Side-chain replacements in a minibinder designed against Autophagy-related 8a

The target is Autophagy-related 8a, isoform B.

Target sequence: MENRKVIVEKAPKARIGDLDKKKYLVPSDLTVGQFYFLIRKRIHLRPEDALFFFVNNVIPPTSATMGSLYQEHHEEDYFLYIAYSDENVYGMAKIN

Starting binder sequence: PPFEDLSPTERFRRVIASYEALIAEIESGRVDPAAKVAAYKEARREHRQFAAEAETDDERIVAEILDGQREYLDGALRLRGYDAVLAEVEQ

All structures and binding effects described here are computed predictions, not experimental measurements.

The first mutant changes Glu71 to Asp in helix 3 of the starting binder, which cannot be placed on the target reliably enough to assign contacts. The replacement is predicted to be beneficial, and the mutant becomes the template, meaning the best design so far, on which new mutants are built and against which they are judged. Asp71 forms a salt bridge with target Lys41. The shorter side chain may hold its negative charge in a better position for this pairing.

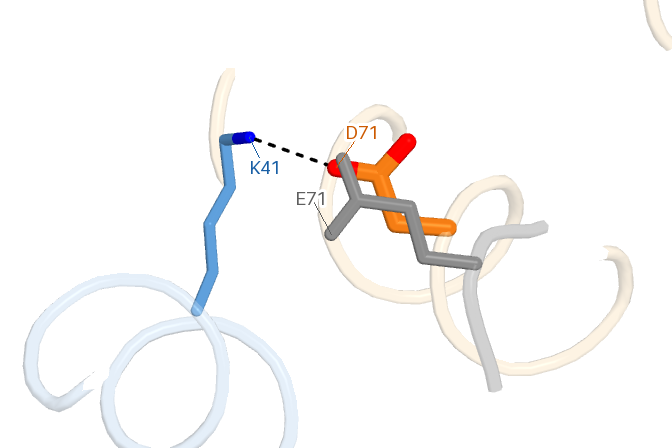
Glu71 to Asp beside target Lys41, with the old side chain in gray, the new one in orange and the target residue in blue. Only one of the repeated predictions is pictured each time, with dashes for its possible hydrogen bonds; some don't hold up in repeat predictions, and the text doesn't count them.

In helix 1, Glu20 to His replaces an acid that hydrogen bonds to target Gln34. The predicted effect is strongly deleterious, and the template is kept. The binder no longer has a well-defined position on the target, perhaps because histidine lacks the charge and shape of glutamate.

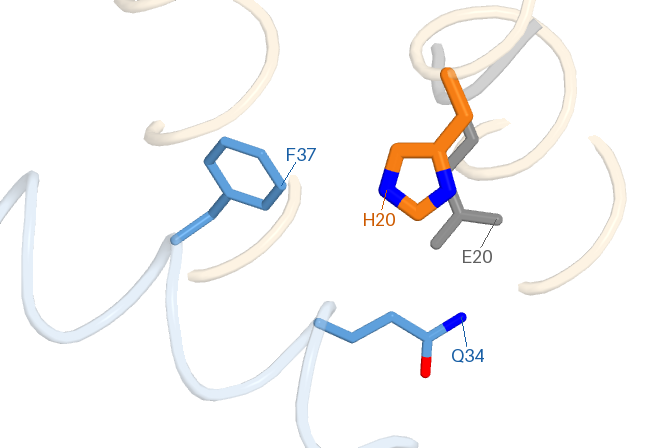
Glu20 to His, with target Gln34 and Phe37.

Binder Glu64, in helix 3, rests against target Leu38 and forms a salt bridge with target Arg42. Changing Glu64 to Ile is predicted to be highly deleterious, and the mutant is set aside. No reliable binding mode remains. Isoleucine could in principle suit the neighboring leucine, but it cannot pair with arginine, which probably accounts for the loss.

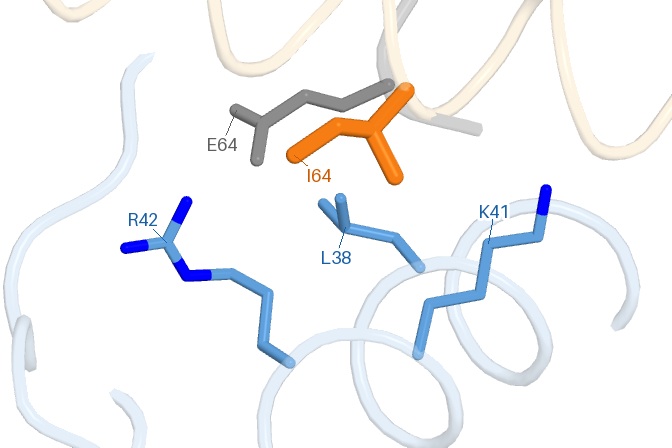
Glu64 to Ile, with target Leu38, Lys41 and Arg42.

Glu20 to Gln turns the hydrogen-bond partner of target Gln34 into an amide of nearly the same size. This is predicted to be strongly deleterious, so Glu20 stays. The placement of the binder again becomes uncertain. Because glutamine can still form hydrogen bonds, the result suggests that the negative charge itself matters here.

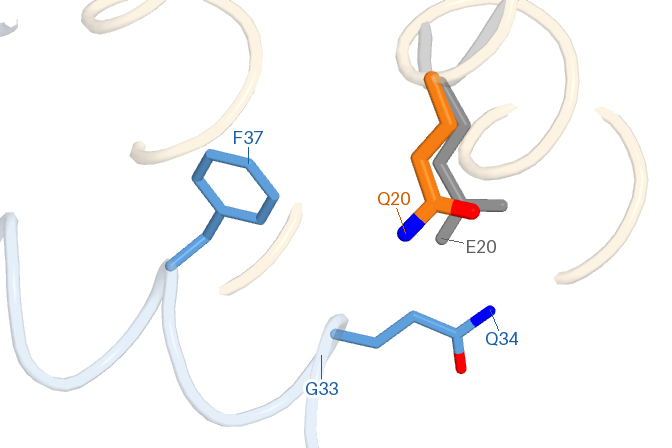
Glu20 to Gln, overlaid on the template's pose, with target Gly33, Gln34 and Phe37.

Ala76 to Leu enlarges a helix 3 residue that only grazes target Pro47. A large beneficial effect is predicted, and Leu76 enters the template. The leucine is likewise in marginal contact with that proline, so the contacts do not explain the gain.

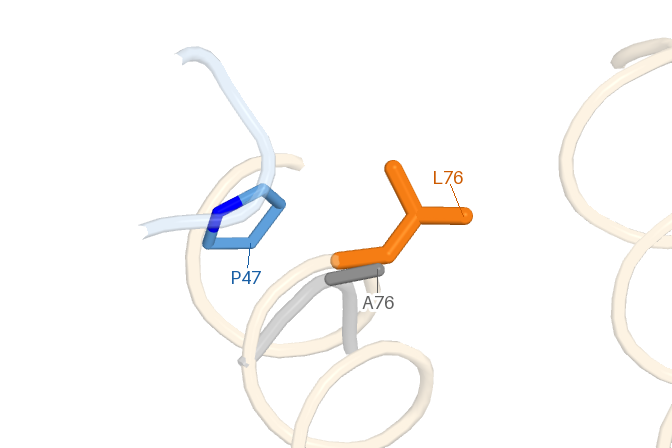
Ala76 to Leu, near target Pro47.

The next mutant combines Glu20 to Asp, Glu64 to Asp and Gln69 to Met. In the template, Glu20 touches and hydrogen bonds to target Gln34, Glu64 meets target Leu38 and Arg42, and Gln69 in helix 3 lies against target Phe37. The combination is predicted to be deleterious and is not retained. Asp20 keeps the hydrogen bond but loses its packing, while Asp64 and Met69 preserve the contacts of their predecessors. The shorter acids may reach their partners less comfortably, although this mutant alone cannot assign the cost.

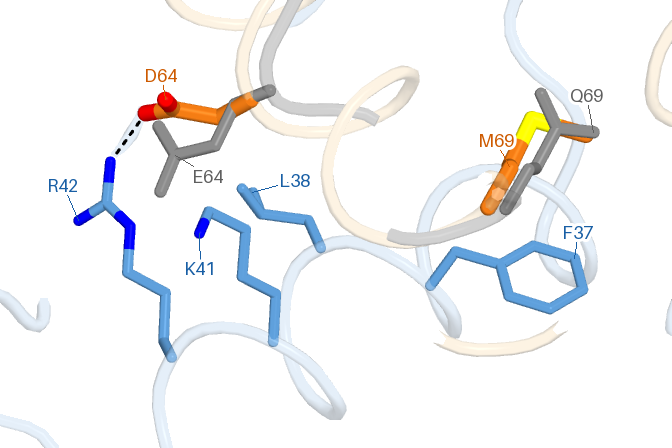
Glu64 to Asp and Gln69 to Met, with target Phe37, Leu38, Lys41 and Arg42.

Gln69 to Met is then made alone, at the position facing target Phe37. It is predicted to be beneficial and is carried forward. Met69 contacts the same ring, which a flexible nonpolar side chain may suit better than an amide does in this template. The result points to one or both aspartates as the source of the preceding loss.

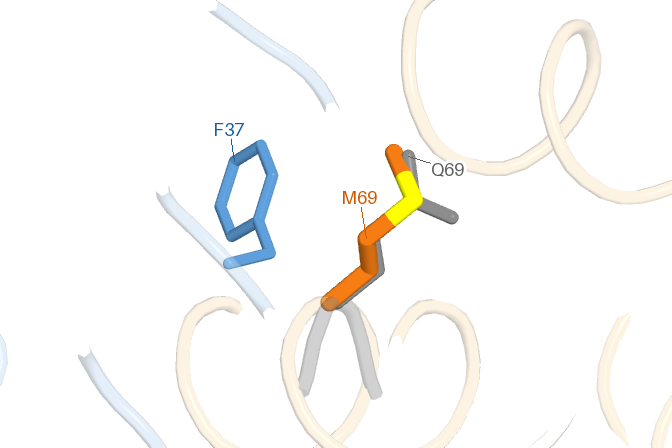
Gln69 to Met, against target Phe37.

Val62 to Tyr puts a large aromatic residue at a helix 3 position that has no persistent contact with the target. The prediction is neutral, and the template keeps valine. Tyr62 reaches target Pro27 and Leu30 and hydrogen bonds to target Asp29, while binder Ile65 gains contact with target Gln34. Added contacts thus do not necessarily improve a design, possibly because burying polar groups carries an offsetting cost.

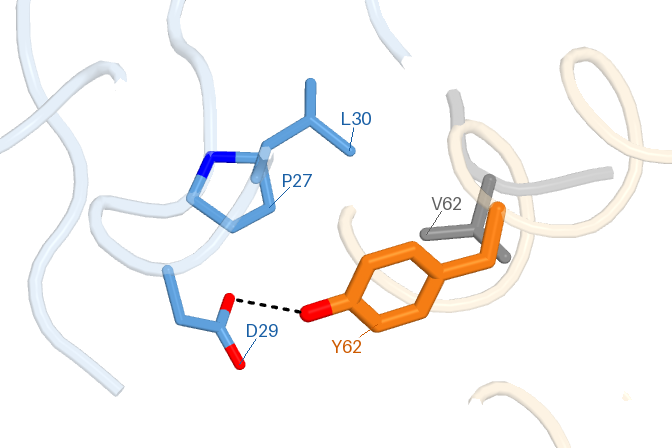
Val62 to Tyr, with target Pro27, Asp29 and Leu30.

Binder Tyr72, in helix 3, spans target Phe37, Arg40 and Pro47. The replacement Tyr72 to Val is predicted to be severely deleterious and is dropped. Of those target residues, Val72 reaches only Phe37. A small branched side chain probably cannot cover the surface that the aromatic ring occupies.

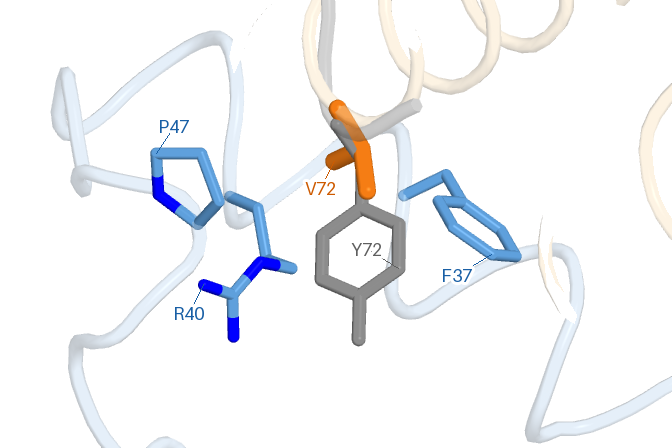
Tyr72 to Val, with target Phe37, Arg40 and Pro47.

Ile65 to Val trims a helix 3 side chain that sits against target Leu30 and Leu38. The change is predicted to be beneficial, giving a new template. Val65 keeps both leucine contacts and adds target Gln34, and binder Ile61 now meets target Leu38. The smaller residue may let the helix settle closer while preserving the hydrophobic match.

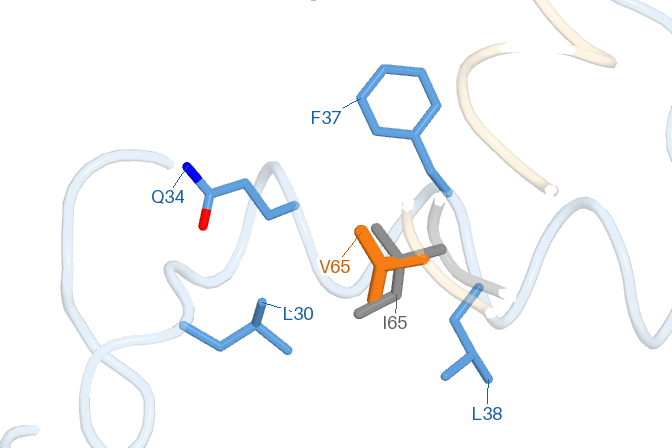
Ile65 to Val, with target Leu30, Gln34, Phe37 and Leu38.

Asp58 to Ala removes a helix 3 carboxylate from a residue in contact with target Met1 and Asn3. With a neutral predicted effect, it is not adopted. Ala58 lies against target Pro27 instead, which suggests that one peripheral contact is traded for another and that the charge is dispensable.

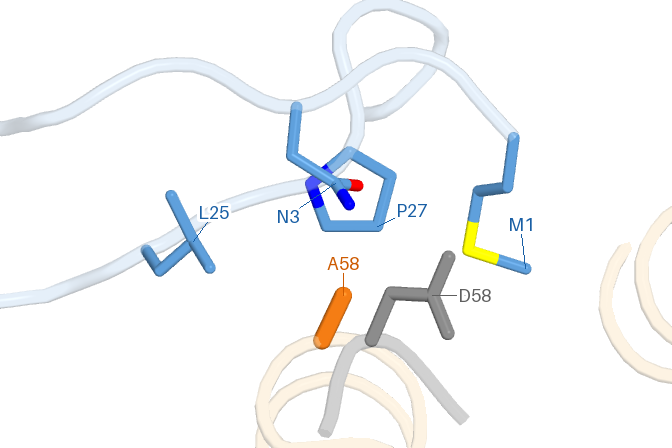
Asp58 to Ala, with target Met1, Asn3, Leu25 and Pro27.

Gly68 to Leu adds a side chain where helix 3 lightly brushes target Phe37 and Lys41. This mutant is predicted to be strongly deleterious, and glycine is retained. The complex can no longer be modelled with confidence. The helix probably passes too close to the target here to leave room for leucine.

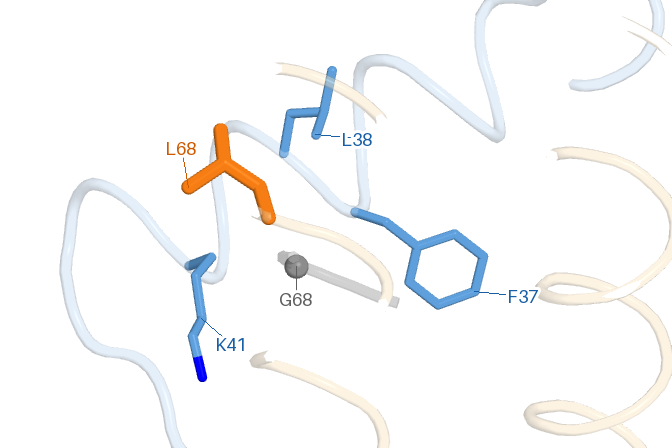
Gly68 to Leu, with target Phe37, Leu38 and Lys41.

Ile23 to Leu, Pro33 to Leu and Met69 to Tyr are made together. Binder Ile23, in helix 1, and Met69 both contact target Phe37, whereas Pro33 in helix 2 has no lasting target contact. The set is predicted to be deleterious, leaving the template unchanged. Tyr69 still meets the phenylalanine, Leu23 only skims it, and Leu33 stays out of the interface. Binder Phe12 moves from target Met1 to Gln34, and binder Asp58 loses target Asn3. A poorer fit around the phenylalanine is plausible, but no single replacement can be blamed.

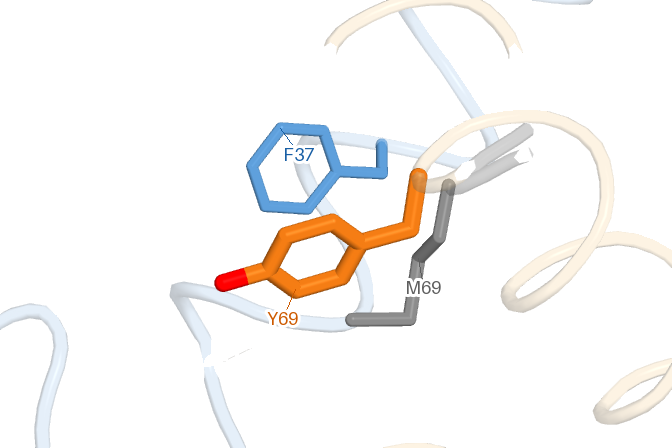
Met69 to Tyr, against target Phe37.

In helix 4, Asp83 to Gly alters a residue that makes no regular contact with the target. The replacement is predicted to be neutral and is not kept. Gly83 makes none either, consistent with a position that has little bearing on the interface.

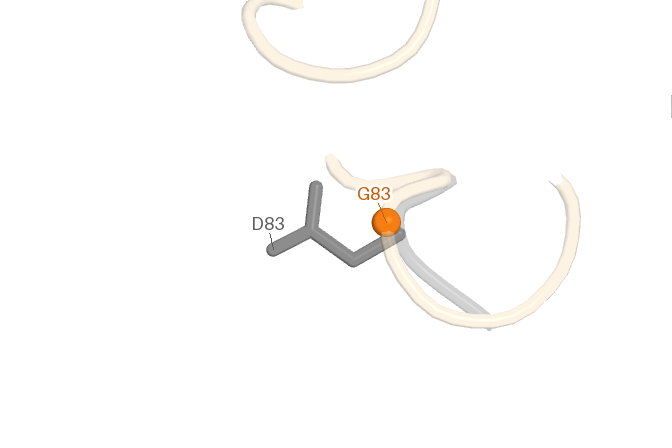
Asp83 to Gly, with no target residue near enough to be drawn.

Another mutant carries Arg13 to Gln, Val65 to Ile and Leu76 to Gln. Binder Arg13, in helix 1, forms a salt bridge with target Asp29, Val65 contacts target Leu30, Gln34 and Leu38, and Leu76 grazes target Pro47. Together the replacements are predicted to be deleterious, and none is retained. Gln13 loses hold of the target, Ile65 keeps the same partners, and Gln76 hydrogen bonds to the backbone of target Pro47. Elsewhere, binder Asp58 and Ile61 lose target Asn3 and Leu38, respectively, while target Lys41 gains contact with binder Glu64 and is no longer close to binder Arg70. The lost salt bridge and the removal of two previously favored residues could all contribute.

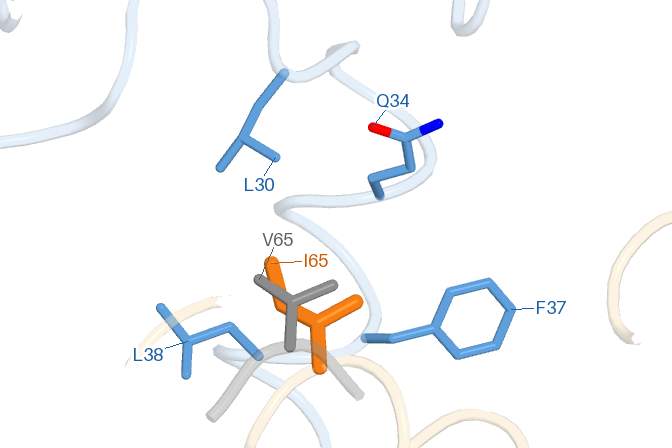
Val65 to Ile, with target Leu30, Gln34, Phe37 and Leu38.

Glu20 to Lys, Glu64 to Arg and Tyr72 to Ala are combined next. Binder Glu20 hydrogen bonds to target Gln34, Glu64 engages target Leu38 and Arg42, and Tyr72 covers target Phe37, Arg40 and Pro47. The predicted outcome is highly deleterious, and the template stands. No dependable arrangement of the two chains emerges. Reversing two charges near a basic target helix and removing the ring are all likely to be costly, in line with the earlier single replacements, but their shares cannot be separated.

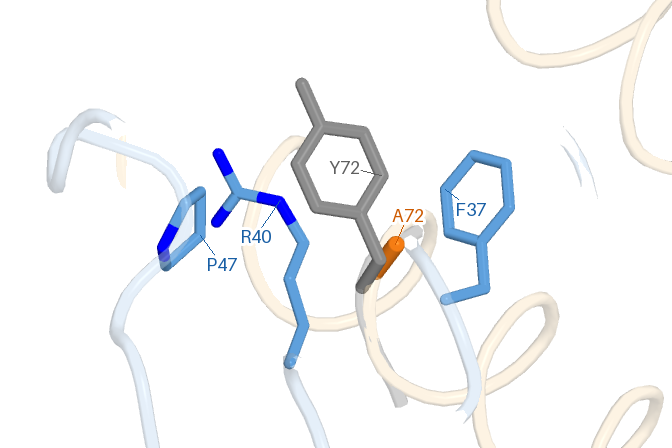
Tyr72 to Ala, overlaid on the template's pose, with target Phe37, Arg40 and Pro47.

Ile23 to Tyr, Asp58 to Tyr and Leu79 to Asn make up the following mutant. Binder Ile23 rests on target Phe37, Asp58 meets target Met1 and Asn3, and Leu79 in helix 3 lightly touches target Pro47 and Glu48. This set is predicted to be strongly deleterious and is discarded. Tyr23 has no stable target contact, Tyr58 lies against target Met1 and Pro27, and Asn79 hydrogen bonds to target Glu48. Binder Phe12 shifts from target Met1 to Leu30, and binder Glu20 loses its hydrogen bond to target Gln34. These changes suggest that helix 1 is displaced, although the cause is not isolated.

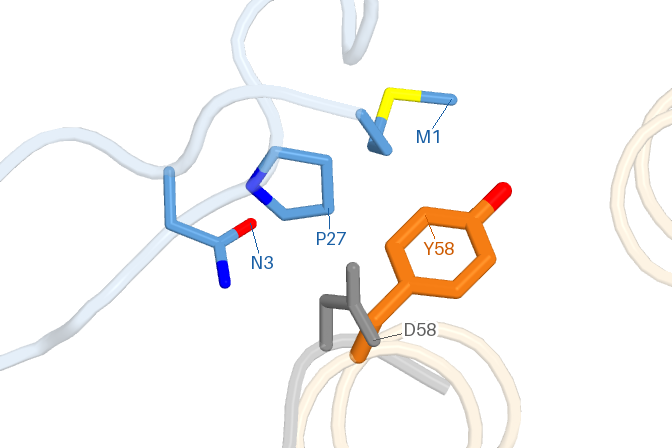
Asp58 to Tyr, with target Met1, Asn3 and Pro27.

Ile16 to Ser is introduced together with Asp58 to Ala and Val62 to Tyr. In the template, Ile16 in helix 1 lies against target Gln34, Asp58 contacts target Met1 and Asn3, and Val62 just reaches target Pro27. The combination is predicted to be beneficial, and all three replacements join the template. Ser16 hydrogen bonds to target Gln34, and Ala58 brushes target Met1, Asn3 and Pro27. Tyr62 covers target Met1, Pro27 and Leu30 and hydrogen bonds to target Asp29. Binder Phe12 leaves target Met1 for Leu30 and Gln34, and binder Met69 also gains that glutamine. Ala58 and Tyr62 were each neutral when tried separately, so the gain may come from the serine or from the three acting together.

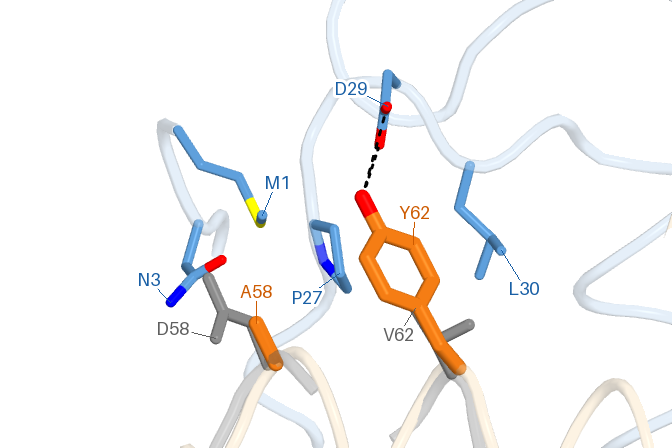
Asp58 to Ala and Val62 to Tyr, with target Met1, Asn3, Pro27, Asp29 and Leu30.

Met69 to Gln restores the starting residue at a position that now contacts target Gln34 and Phe37. The effect is predicted to be neutral, and methionine remains. Gln69 touches only the phenylalanine, and binder Glu20 loses its hydrogen bond to target Gln34. The earlier advantage of methionine therefore seems to depend on its surroundings, and that hydrogen bond appears dispensable in this template.

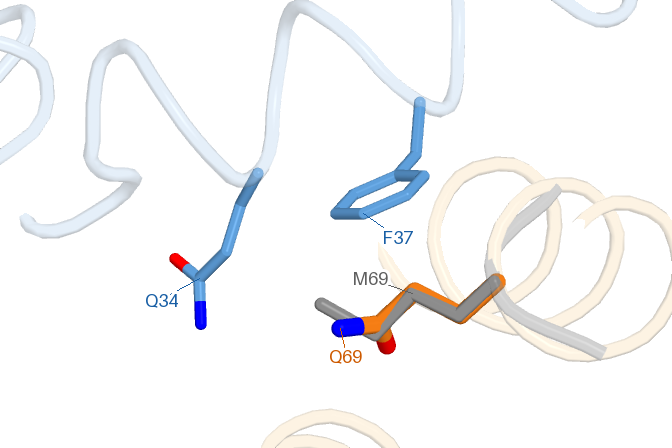
Met69 to Gln, with target Gln34 and Phe37.

The best design overall carries Ile16 to Ser, Asp58 to Ala, Val62 to Tyr, Ile65 to Val, Gln69 to Met, Glu71 to Asp and Ala76 to Leu. It is predicted to be far better than the starting binder, and its interface is modelled with confidence.

Final binder sequence: PPFEDLSPTERFRRVSASYEALIAEIESGRVDPAAKVAAYKEARREHRQFAAEAETDAERIYAEVLDGMRDYLDGLLRLRGYDAVLAEVEQ

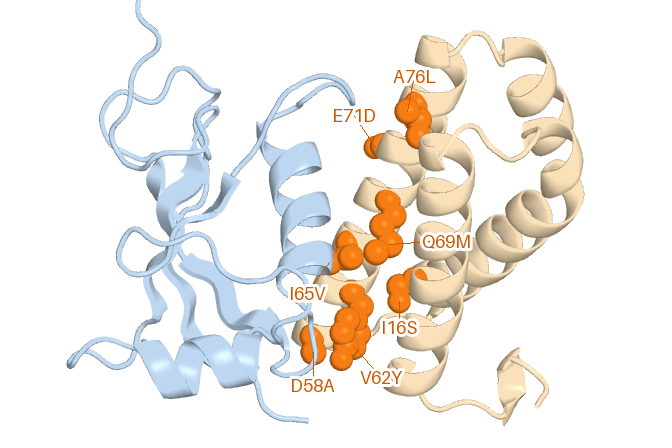
The final complex, with the target in pale blue, the binder in pale orange and side chains that differ from the start as orange spheres.

For this target, the predictions favor a binder that covers the hydrophobic surface of target Leu30, Phe37 and Leu38 and offers acids to the adjacent basic residues. Binder helix 3 supplies most of this. Glu64 pairs with target Arg42, and the shorter Asp71 with target Lys41. A compact nonpolar valine is favored at position 65, and a large aromatic residue at position 72 to span target Phe37, Arg40 and Pro47. Methionine at position 69 is as good as or better than glutamine, depending on context. Leucine is strongly preferred to alanine at position 76, for reasons the contacts do not reveal.

On binder helix 1, the predictions favor glutamate at position 20, near target Gln34. Arg13 pairs with target Asp29 and Ile23 rests on target Phe37, although neither was varied alone. Binder Ser16, Ala58 and Tyr62 are favored as a group. The changes most clearly disfavored are replacing the acid at binder position 20 or 64 with a nonacidic residue, shrinking Tyr72 and putting a bulky side chain in place of Gly68. Shortening both of those acids together also appears costly.